The target is a phage tail assembly chaperone-like domain-containing protein from unclassified Caudoviricetes.

Target sequence: MKTHIVNCKTGKSEIKDLTSEEISKVEEEKKLWNEKAFDRSMQRLRINRNNKLAETDFFSLSDVTMSSEMETYRQELRDITEGLTTVEQVEAVEFPAKPS

Starting nanobody binder, numbered sequentially along the chain: QVQLVESGGGLVQAGGSLRLSCAASGSIIYIIRMGWYRQAPGKQRELVATISSGGRITYADSVKGRFTISRDNAKNTVYLQMNSLKPEDTAVYYCRHYLLTKYKYGAYWGQGTQVTVSS

Structure prediction before any mutation:
């Protein structure tokens, strides 16, 4: 891996080999950045999912009978993050259809 | 892509039994919930039974005590054991899974299998 350095006094650019330590640090920073992107996408998904649960919270009250269709819908929402490991997968989520 | 294929439907006398199977094939990463739905002539499609990845089961009230859902995780297959069948159970039965693939996370439906219960 190489880096491009510009000498401010001469205006010339130079290509310099990275040390083993610099390569390791670059790779560590890249991994962390990618991890944060997944976490951000998951947080957005959870917010959207929680909004959909909130739209149907009335059916979860103790004095309301919830249909099997609504129960299944809400369970799918609660479980929607299972198995997701990449940003691409999170972005591919199609929420289940809300029952009547 | 992903295909869900139902089997086991047919004609049976009232009081009889049938076992439906639904095999899921294709590049499946994870299945959140497997389930069975049915649609009788002139009626809306309705839930029959579902089973989650964690084993949580839901039945429609009309089939509780008569139908049993189960799954074989190794085969990506869901079963519906239908006992004490009634003419009112006559419908096209569809399997529906909520699952993750490389390209889509959502609902997938099978083609349906006819169940006819004669009096």
């Amino acid at each position: 891996m190489k880096t491009h350095i510009v000498n401010c006094k001469t205006g010339k650019s130079e290509i310099k080999d990275l040390t083993s330590e610099e390569i390791s640090k670059v790779e560590e920073e890249k991994k962390l950045w990618n991890e944060k992107a997944f976490d951000r996408s998951m947080q957005r998904l959870r917010i959207n999912r929680n909004n959909k649960l909130a739209e149907t919270d009335f059916f979860s009250l103790s004095d309301v009978t919830m249909s099997s269709e609504m129960e299944t819908y809400r369970q799918e929402l609660r479980d929607i993050t299972e198995g997701l490991t990449t940003v691409e997968q999170v972005e591919a989520v199609e929420f289940p259809a809300k029952p009547s | 892509q992903v295909q869900l294929v139902e089997s086991g439907g047919g004609l049976v006398q009232a009081g009889g039994s049938l076992r439906l199977s639904c095999a899921a094939s294709g590049s499946i990463i994870y299945i959140i919930r497997m389930g069975w739905y049915r649609q009788a002539p002139g009626k809306q499609r309705e839930l029959v039974a579902t089973i989650s990845s964690g084993g949580r089961i839901t039945y429609a009230d009309s089939v509780k005590g008569r139908f049993t859902i189960s799954r074989d995780n190794a085969k990506n297959t869901v079963y519906l054991q239908m006992n004490s069948l009634k003419p009112e159970d006559t419908a096209v039965y569809y399997c529906r899974h909520y699952l993750l693939t490389k390209y889509k996370y959502g609902a997938y439906w099978g083609q349906g299998t006819q169940v006819t219960v004669s009096s």

All structures and binding outcomes described here are computed predictions, not measurements.

Trial 1 makes the swap Y98G in the binder's CDR3, and the modelled interface deteriorates sharply. Y98 lies against target E76, I80 and P96 and hydrogen-bonds to the backbone of target E94. Glycine has no side chain to supply either kind of contact, and the binder is no longer placed reliably, which suggests that this tyrosine is an anchor. The starting design remains the parent sequence.

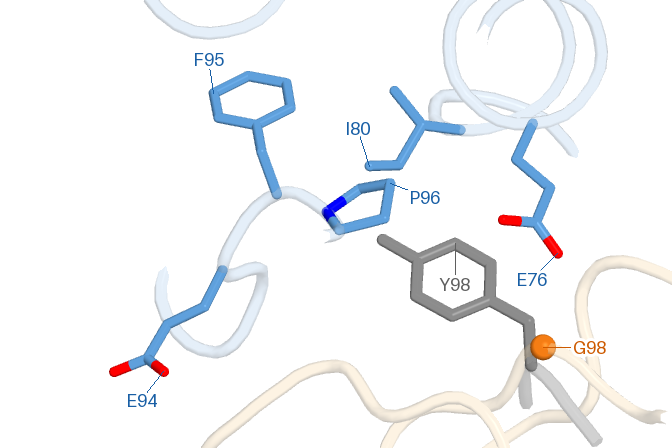
Y98G near target E76, I80, E94, F95 and P96, with the old side chain in gray, the new one in orange and target residues in blue. Dashes in these pictures mark polar contacts in a single prediction; some don't hold up in repeat predictions, and the text doesn't count them.

Trial 2 introduces G54R in CDR2, which is predicted to strengthen binding. The glycine has no consistent contact, whereas the arginine forms a salt bridge with target E82. Binder R56 also ceases to sit near the like charge of target R78. A long, positive side chain appears to suit this acidic patch, and G54R enters the parent sequence.

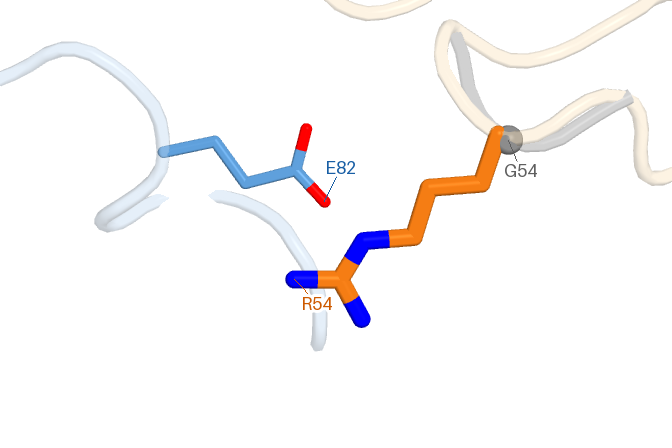
G54R beside target E82.

With Y30L/Y98F in trial 3, the modelled interaction gets much weaker. In CDR1, L30 still touches target E82 but loses the tyrosine's hydrogen bond to it and the contact with target G83. F98 preserves the packing against target E76, I80 and P96 but lacks the hydroxyl to bond with the E94 backbone. Either lost hydrogen bond could matter, and the pair is discarded.

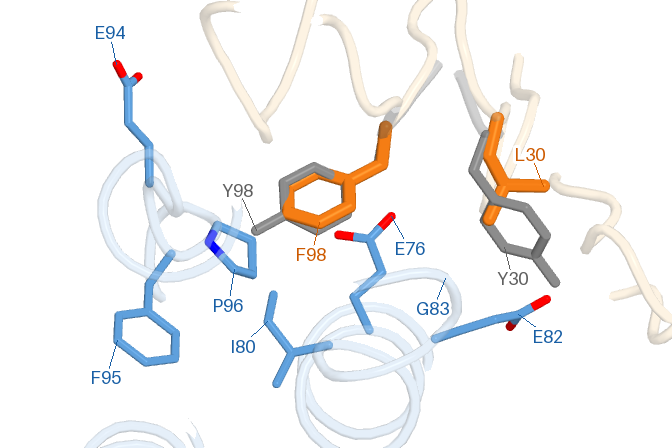
Y98F and Y30L with target E76, I80, E82, G83, E94, F95 and P96.

Trial 4 combines S52N/T58N/K104H and is superior by the score. In CDR2, N52 hydrogen-bonds to target D79, which the serine only grazes. N58 trades the threonine's contact with target S68 for packing against E71 and hydrogen bonds to T72 and Q75. In CDR3, H104 hydrogen-bonds to target E94, where the lysine simply rests against it. Binder R54 also gains a salt bridge with target D79. The richer polar network probably explains the gain, though no single swap can be credited. All three join the parent sequence.

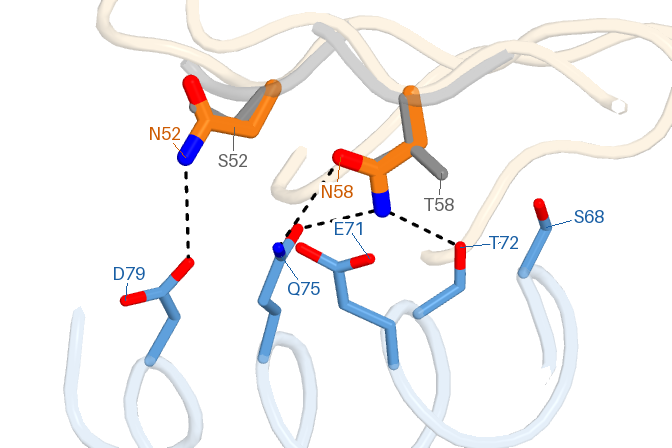
T58N and S52N with target S68, E71, T72, Q75 and D79.

Trial 5 tests I32N/Y98M/Y105V, and predicted binding weakens greatly. In the parent sequence, I32 of CDR1 touches target E82. Y105 of CDR3 packs against target I80, L84 and V93 and hydrogen-bonds to the I80 backbone, while its own backbone pairs with target A92 and E94. The variant has no dependable binding position and is dropped. Removing two large aromatic side chains from a hydrophobic patch is a plausible cause, and the effect of N32 cannot be separated.

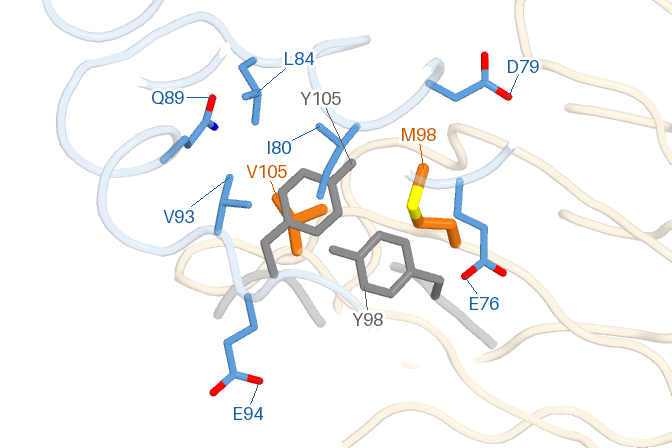
Y105V and Y98M with target E76, D79, I80, L84, Q89, V93 and E94.

R96F, the CDR3 swap in trial 6, is far inferior by the score. R96 forms a salt bridge with target E76, and with phenylalanine in its place the binder finds no convincing placement. A nonpolar ring cannot compensate the glutamate's charge, so this pairing appears central. R96 stays.

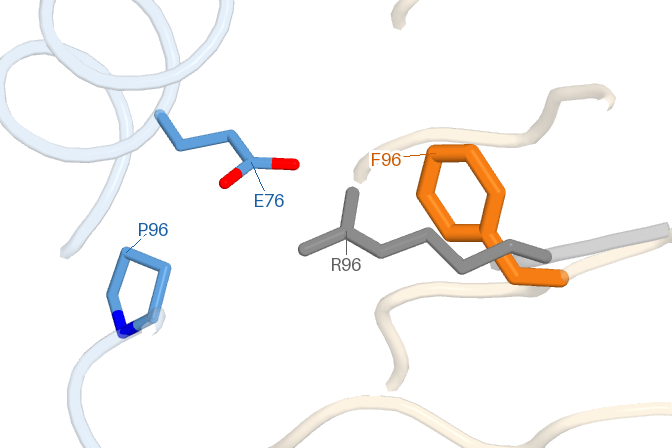
R96F beside target E76 and P96.

In trial 7, R56H in CDR2 leaves the modelled interface about as good as before. In the parent sequence, R56 now forms a salt bridge with target E71 and lies against Q75, while the shorter histidine only brushes Q75. These arginine contacts therefore seem dispensable, but the swap brings no gain and is not kept.

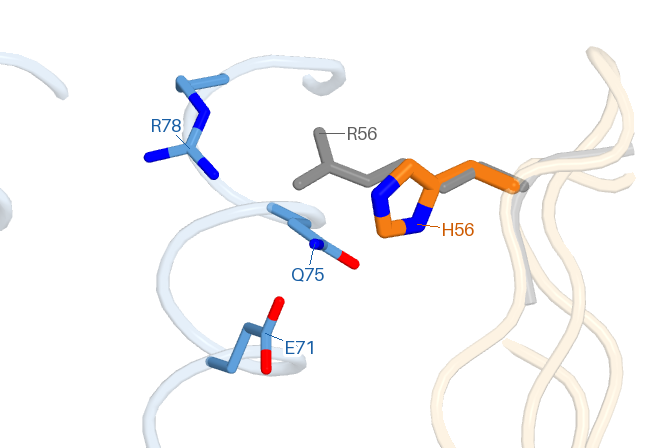
R56H with target E71, Q75 and R78.

Trial 8 applies R56N/Y98K/Y105V, and the modelled interaction becomes far weaker. No trustworthy complex emerges, so the new residues have no contacts to assess. R56 loses its charge, and both tyrosines covering target I80 are removed. Since R56H is tolerated, the CDR3 swaps are the likelier cause. The parent sequence is unchanged.

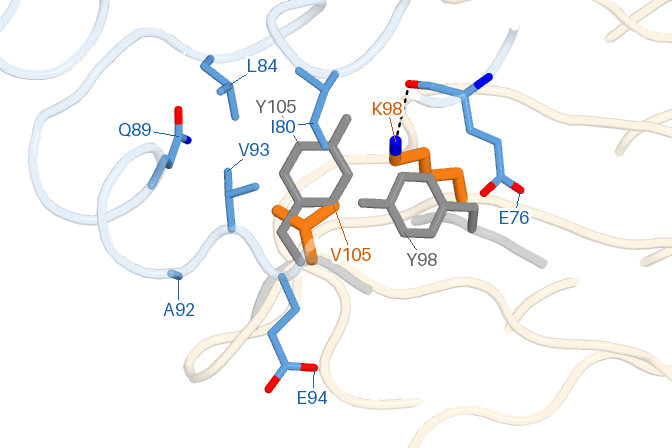
Y105V and Y98K with target E76, I80, L84, Q89, A92, V93 and E94.

R33V/G106V, in trial 9, is predicted to weaken binding substantially. R33 of CDR1 hydrogen-bonds to target Q75 and packs against Q75 and E76, whereas valine retains only the E76 contact. Position 106 in CDR3 hardly reaches target E94 as either residue. Elsewhere, a few new contacts appear, but binder R56, N58 and H104 lose their polar links to target E71, Q75 and E94, respectively. That wider disturbance may explain the loss, and neither swap is retained.

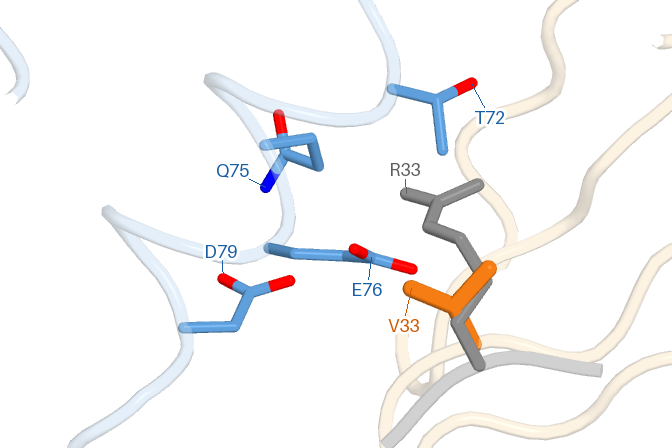
R33V with target T72, Q75, E76 and D79.

Trial 10 makes N58T/Y98R/H104K, and the modelled interface deteriorates. The two reversions give up hydrogen bonds to target T72 and E94, although T58 bonds to target Q75. R98 keeps the tyrosine's contact with target E76 and its bond to the E94 backbone, but no longer packs against I80 or P96. Binder R33 gains salt bridges with target E76 and D79, which apparently do not make up the difference. The set is rejected.

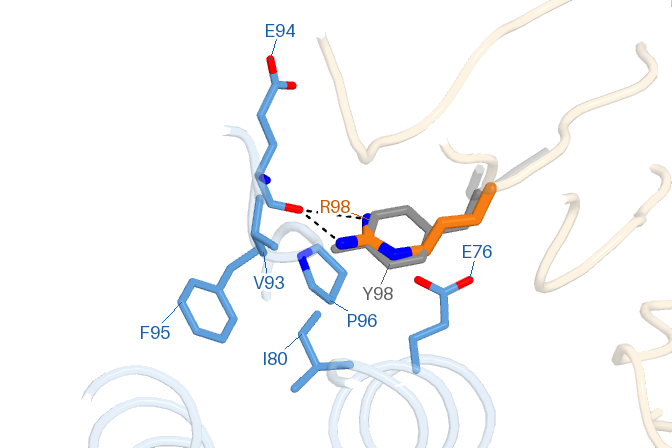
Y98R with target E76, I80, V93, E94, F95 and P96.

For Y98L/Y103R/Y105W in trial 11, the design is markedly inferior by the score, and its position on the target becomes uncertain. Y103 of CDR3 has only a marginal contact with target A92, so suspicion falls mainly on the other two swaps. Leucine cannot reproduce the side-chain hydrogen bond of Y98, and tryptophan may be too bulky for the site of Y105. None is carried forward.

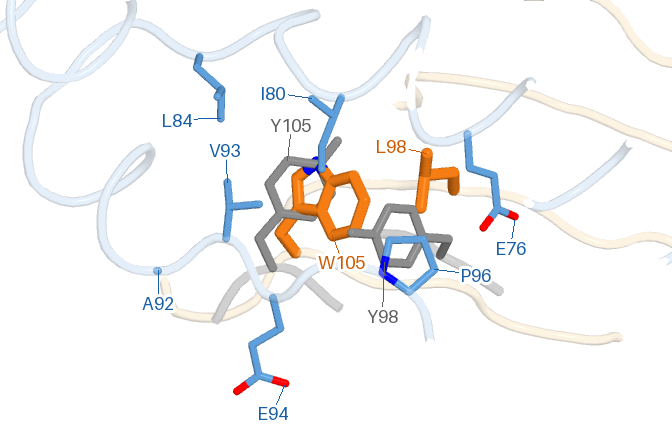
Y105W and Y98L with target E76, I80, L84, A92, V93, E94 and P96.

Trial 12 makes the single swap N58Q, and the modelled interaction gets weaker. Glutamine still packs against target E71 and adds a hydrogen bond to it, but loses those to T72 and Q75. Binder R33 gains a salt bridge with target E76. The extra methylene probably carries the amide past its better partners, so N58 stays.

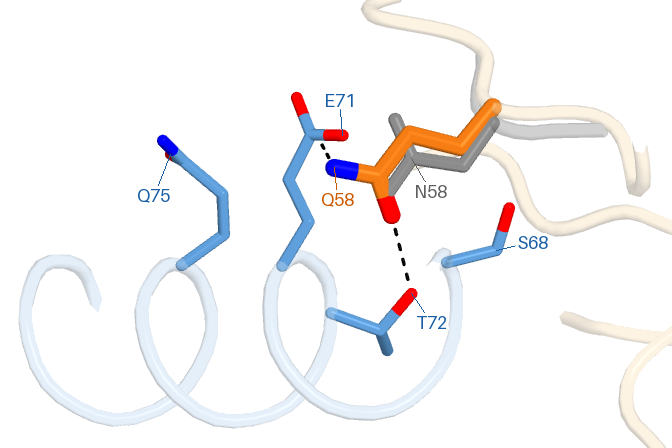
N58Q with target S68, E71, T72 and Q75.

With R33L/Y59W/R96Y in trial 13, the modelled interface deteriorates severely. L33 touches target E76 but loses Q75, and W59 in CDR2 loses a backbone hydrogen bond with target S68. Y96 packs against and hydrogen-bonds to target E76, but cannot form the salt bridge. Binder R56 and N58 also lose links to target E71 and Q75, respectively. Given the R96F result, the missing charge at 96 is a likely contributor. The swaps are set aside.

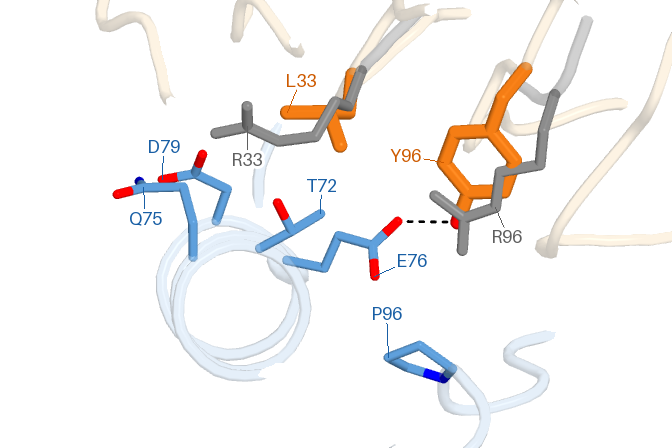
R33L and R96Y with target T72, Q75, E76, D79 and P96.

Trial 14 pairs I29T/H104R, with essentially no change in predicted binding. Position 29 in CDR1 scarcely contacts target Q89 either way. R104 replaces the histidine's hydrogen bond to target E94 with packing and a salt bridge, which seems an even exchange. The parent sequence stands.

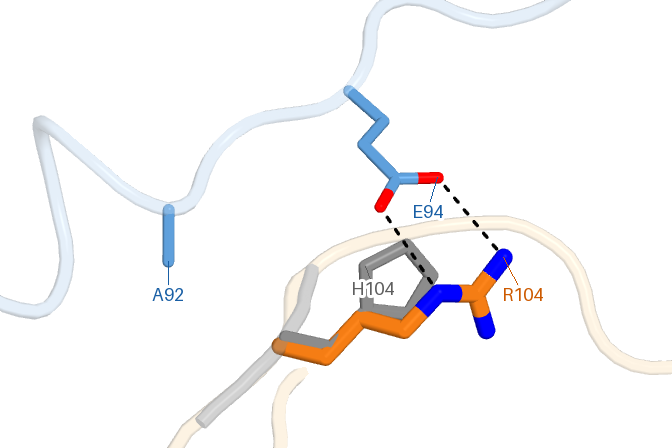
H104R beside target A92 and E94.

Y30R/Y105L/G106R, in trial 15, is about level by the score. R30 touches target E82 without the tyrosine's hydrogen bond. L105 keeps the packing against target I80 and V93 and the backbone pairing with E94, but loses L84, A92 and the bond to the I80 backbone. R106 now rests against target E94, while binder N52 and S53 lose their hydrogen bonds. The contacts do not explain why so many losses cost so little, but neither tyrosine is indispensable in this combination. The set is not adopted.

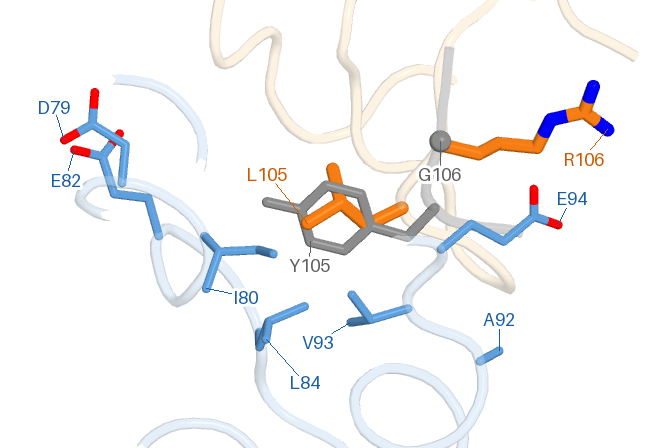
Y105L and G106R with target D79, I80, E82, L84, A92, V93 and E94.

Trial 16 tests R54I, which is predicted to weaken binding by a large margin. The salt bridges from R54 to target D79 and E82 disappear, and isoleucine finds no lasting contact. Binder R33 picks up target D79, while R56 loses target E71. Together with G54R, this points to a need for positive charge and reach at 54, and the arginine remains.

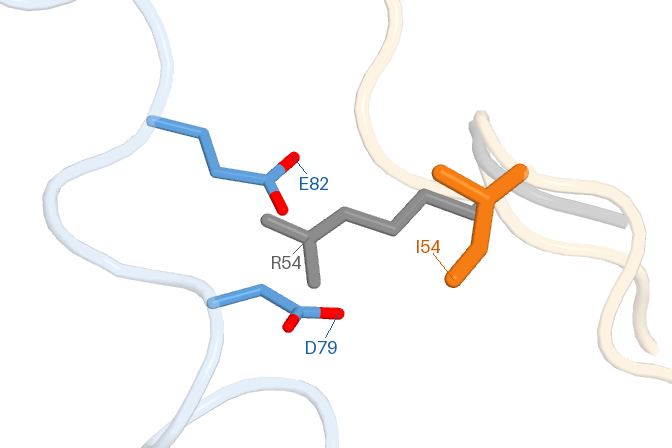
R54I beside target D79 and E82.

In trial 17, R33K/N58S/Y103I makes the modelled interaction much weaker. K33 shifts from target Q75 to T72, bonding to its backbone, and still touches E76. The short S58 loses both of the asparagine's hydrogen bonds and barely reaches target E71, while position 103 remains marginal. Binder L47, in the framework, loses target T72, and N52 and R56 lose their polar links. Erosion of the CDR2 network is a plausible cause, and the set is dropped.

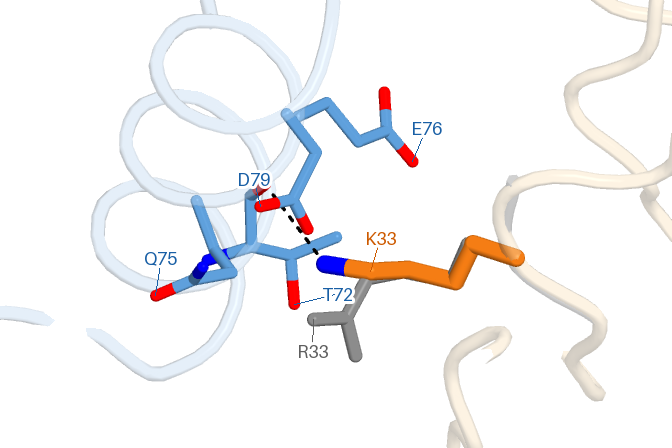
R33K with target T72, Q75, E76 and D79.

Trial 18 makes R33L alone, and the modelled interface holds roughly steady. Leucine gives up target Q75 but packs against T72 and E76. Binder R56 trades its salt bridge for a hydrogen bond to target Q75, and N58 exchanges its bond to Q75 for one to the target S68 backbone. Position 33 thus seems not to need a charge, and the loss in trial 13 more likely involves Y59W or R96Y. The swap is not kept.

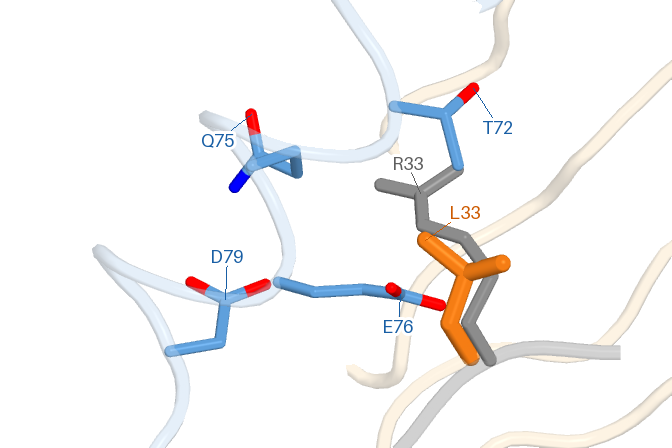
R33L with target T72, Q75, E76 and D79.

With I32N/R33S in trial 19, the modelled interface improves. N32 leaves the isoleucine's contact with target E82 and hydrogen-bonds to the backbone of target E76. S33 gives up target Q75 and also hydrogen-bonds to E76, and both new residues pack against that glutamate. Binder T50 gains contact with target T72 and Y98 with target F95, although S53, N58 and Y105 each lose a hydrogen bond. Smaller polar side chains may let CDR1 fit more closely around target E76. The two swaps are carried forward together.

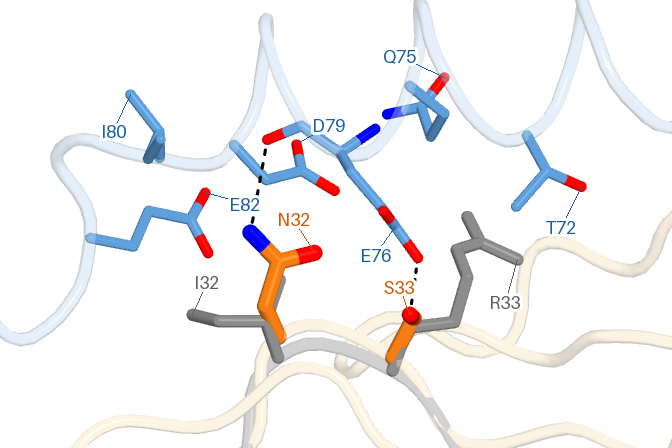
R33S and I32N with target T72, Q75, E76, D79, I80 and E82.

The best design overall carries I32N/R33S/S52N/G54R/T58N/K104H. It is far superior to the starting design by the score, and its interface is predicted with confidence.

Final sequence: QVQLVESGGGLVQAGGSLRLSCAASGSIIYINSMGWYRQAPGKQRELVATINSRGRINYADSVKGRFTISRDNAKNTVYLQMNSLKPEDTAVYYCRHYLLTKYHYGAYWGQGTQVTVSS

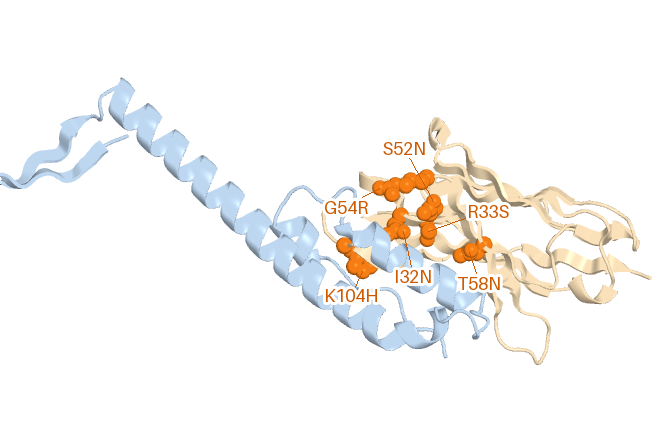
The whole final complex, with the target in pale blue, the binder in pale orange and side chains that differ from the start as orange spheres.

Against this target, the predictions favor a binder that matches an acidic surface and covers the hydrophobic patch beside it. The clearest preferences are arginine at 96 for target E76, arginine at 54 for target E82, and tyrosine at 98, which combines packing against target E76, I80, F95 and P96 with a hydrogen bond to the E94 backbone. Binder L100 and Y105 cover the neighboring surface at target L84, Q89 and V93, with leucine tolerated at 105 in one combination.

Around these anchors, the predictions favor compact hydrogen-bonding side chains: asparagine at 58 for target T72, asparagine at 52 for target D79, and the N32 and S33 pair for target E76. Histidine or arginine at 104 suits target E94, and positions 29, 30 and 56 allow some variation. The swaps to avoid are nonpolar residues at 54 or 96, glutamine at 58, and replacement of Y98, which accompanies weaker predicted binding in every variant tried.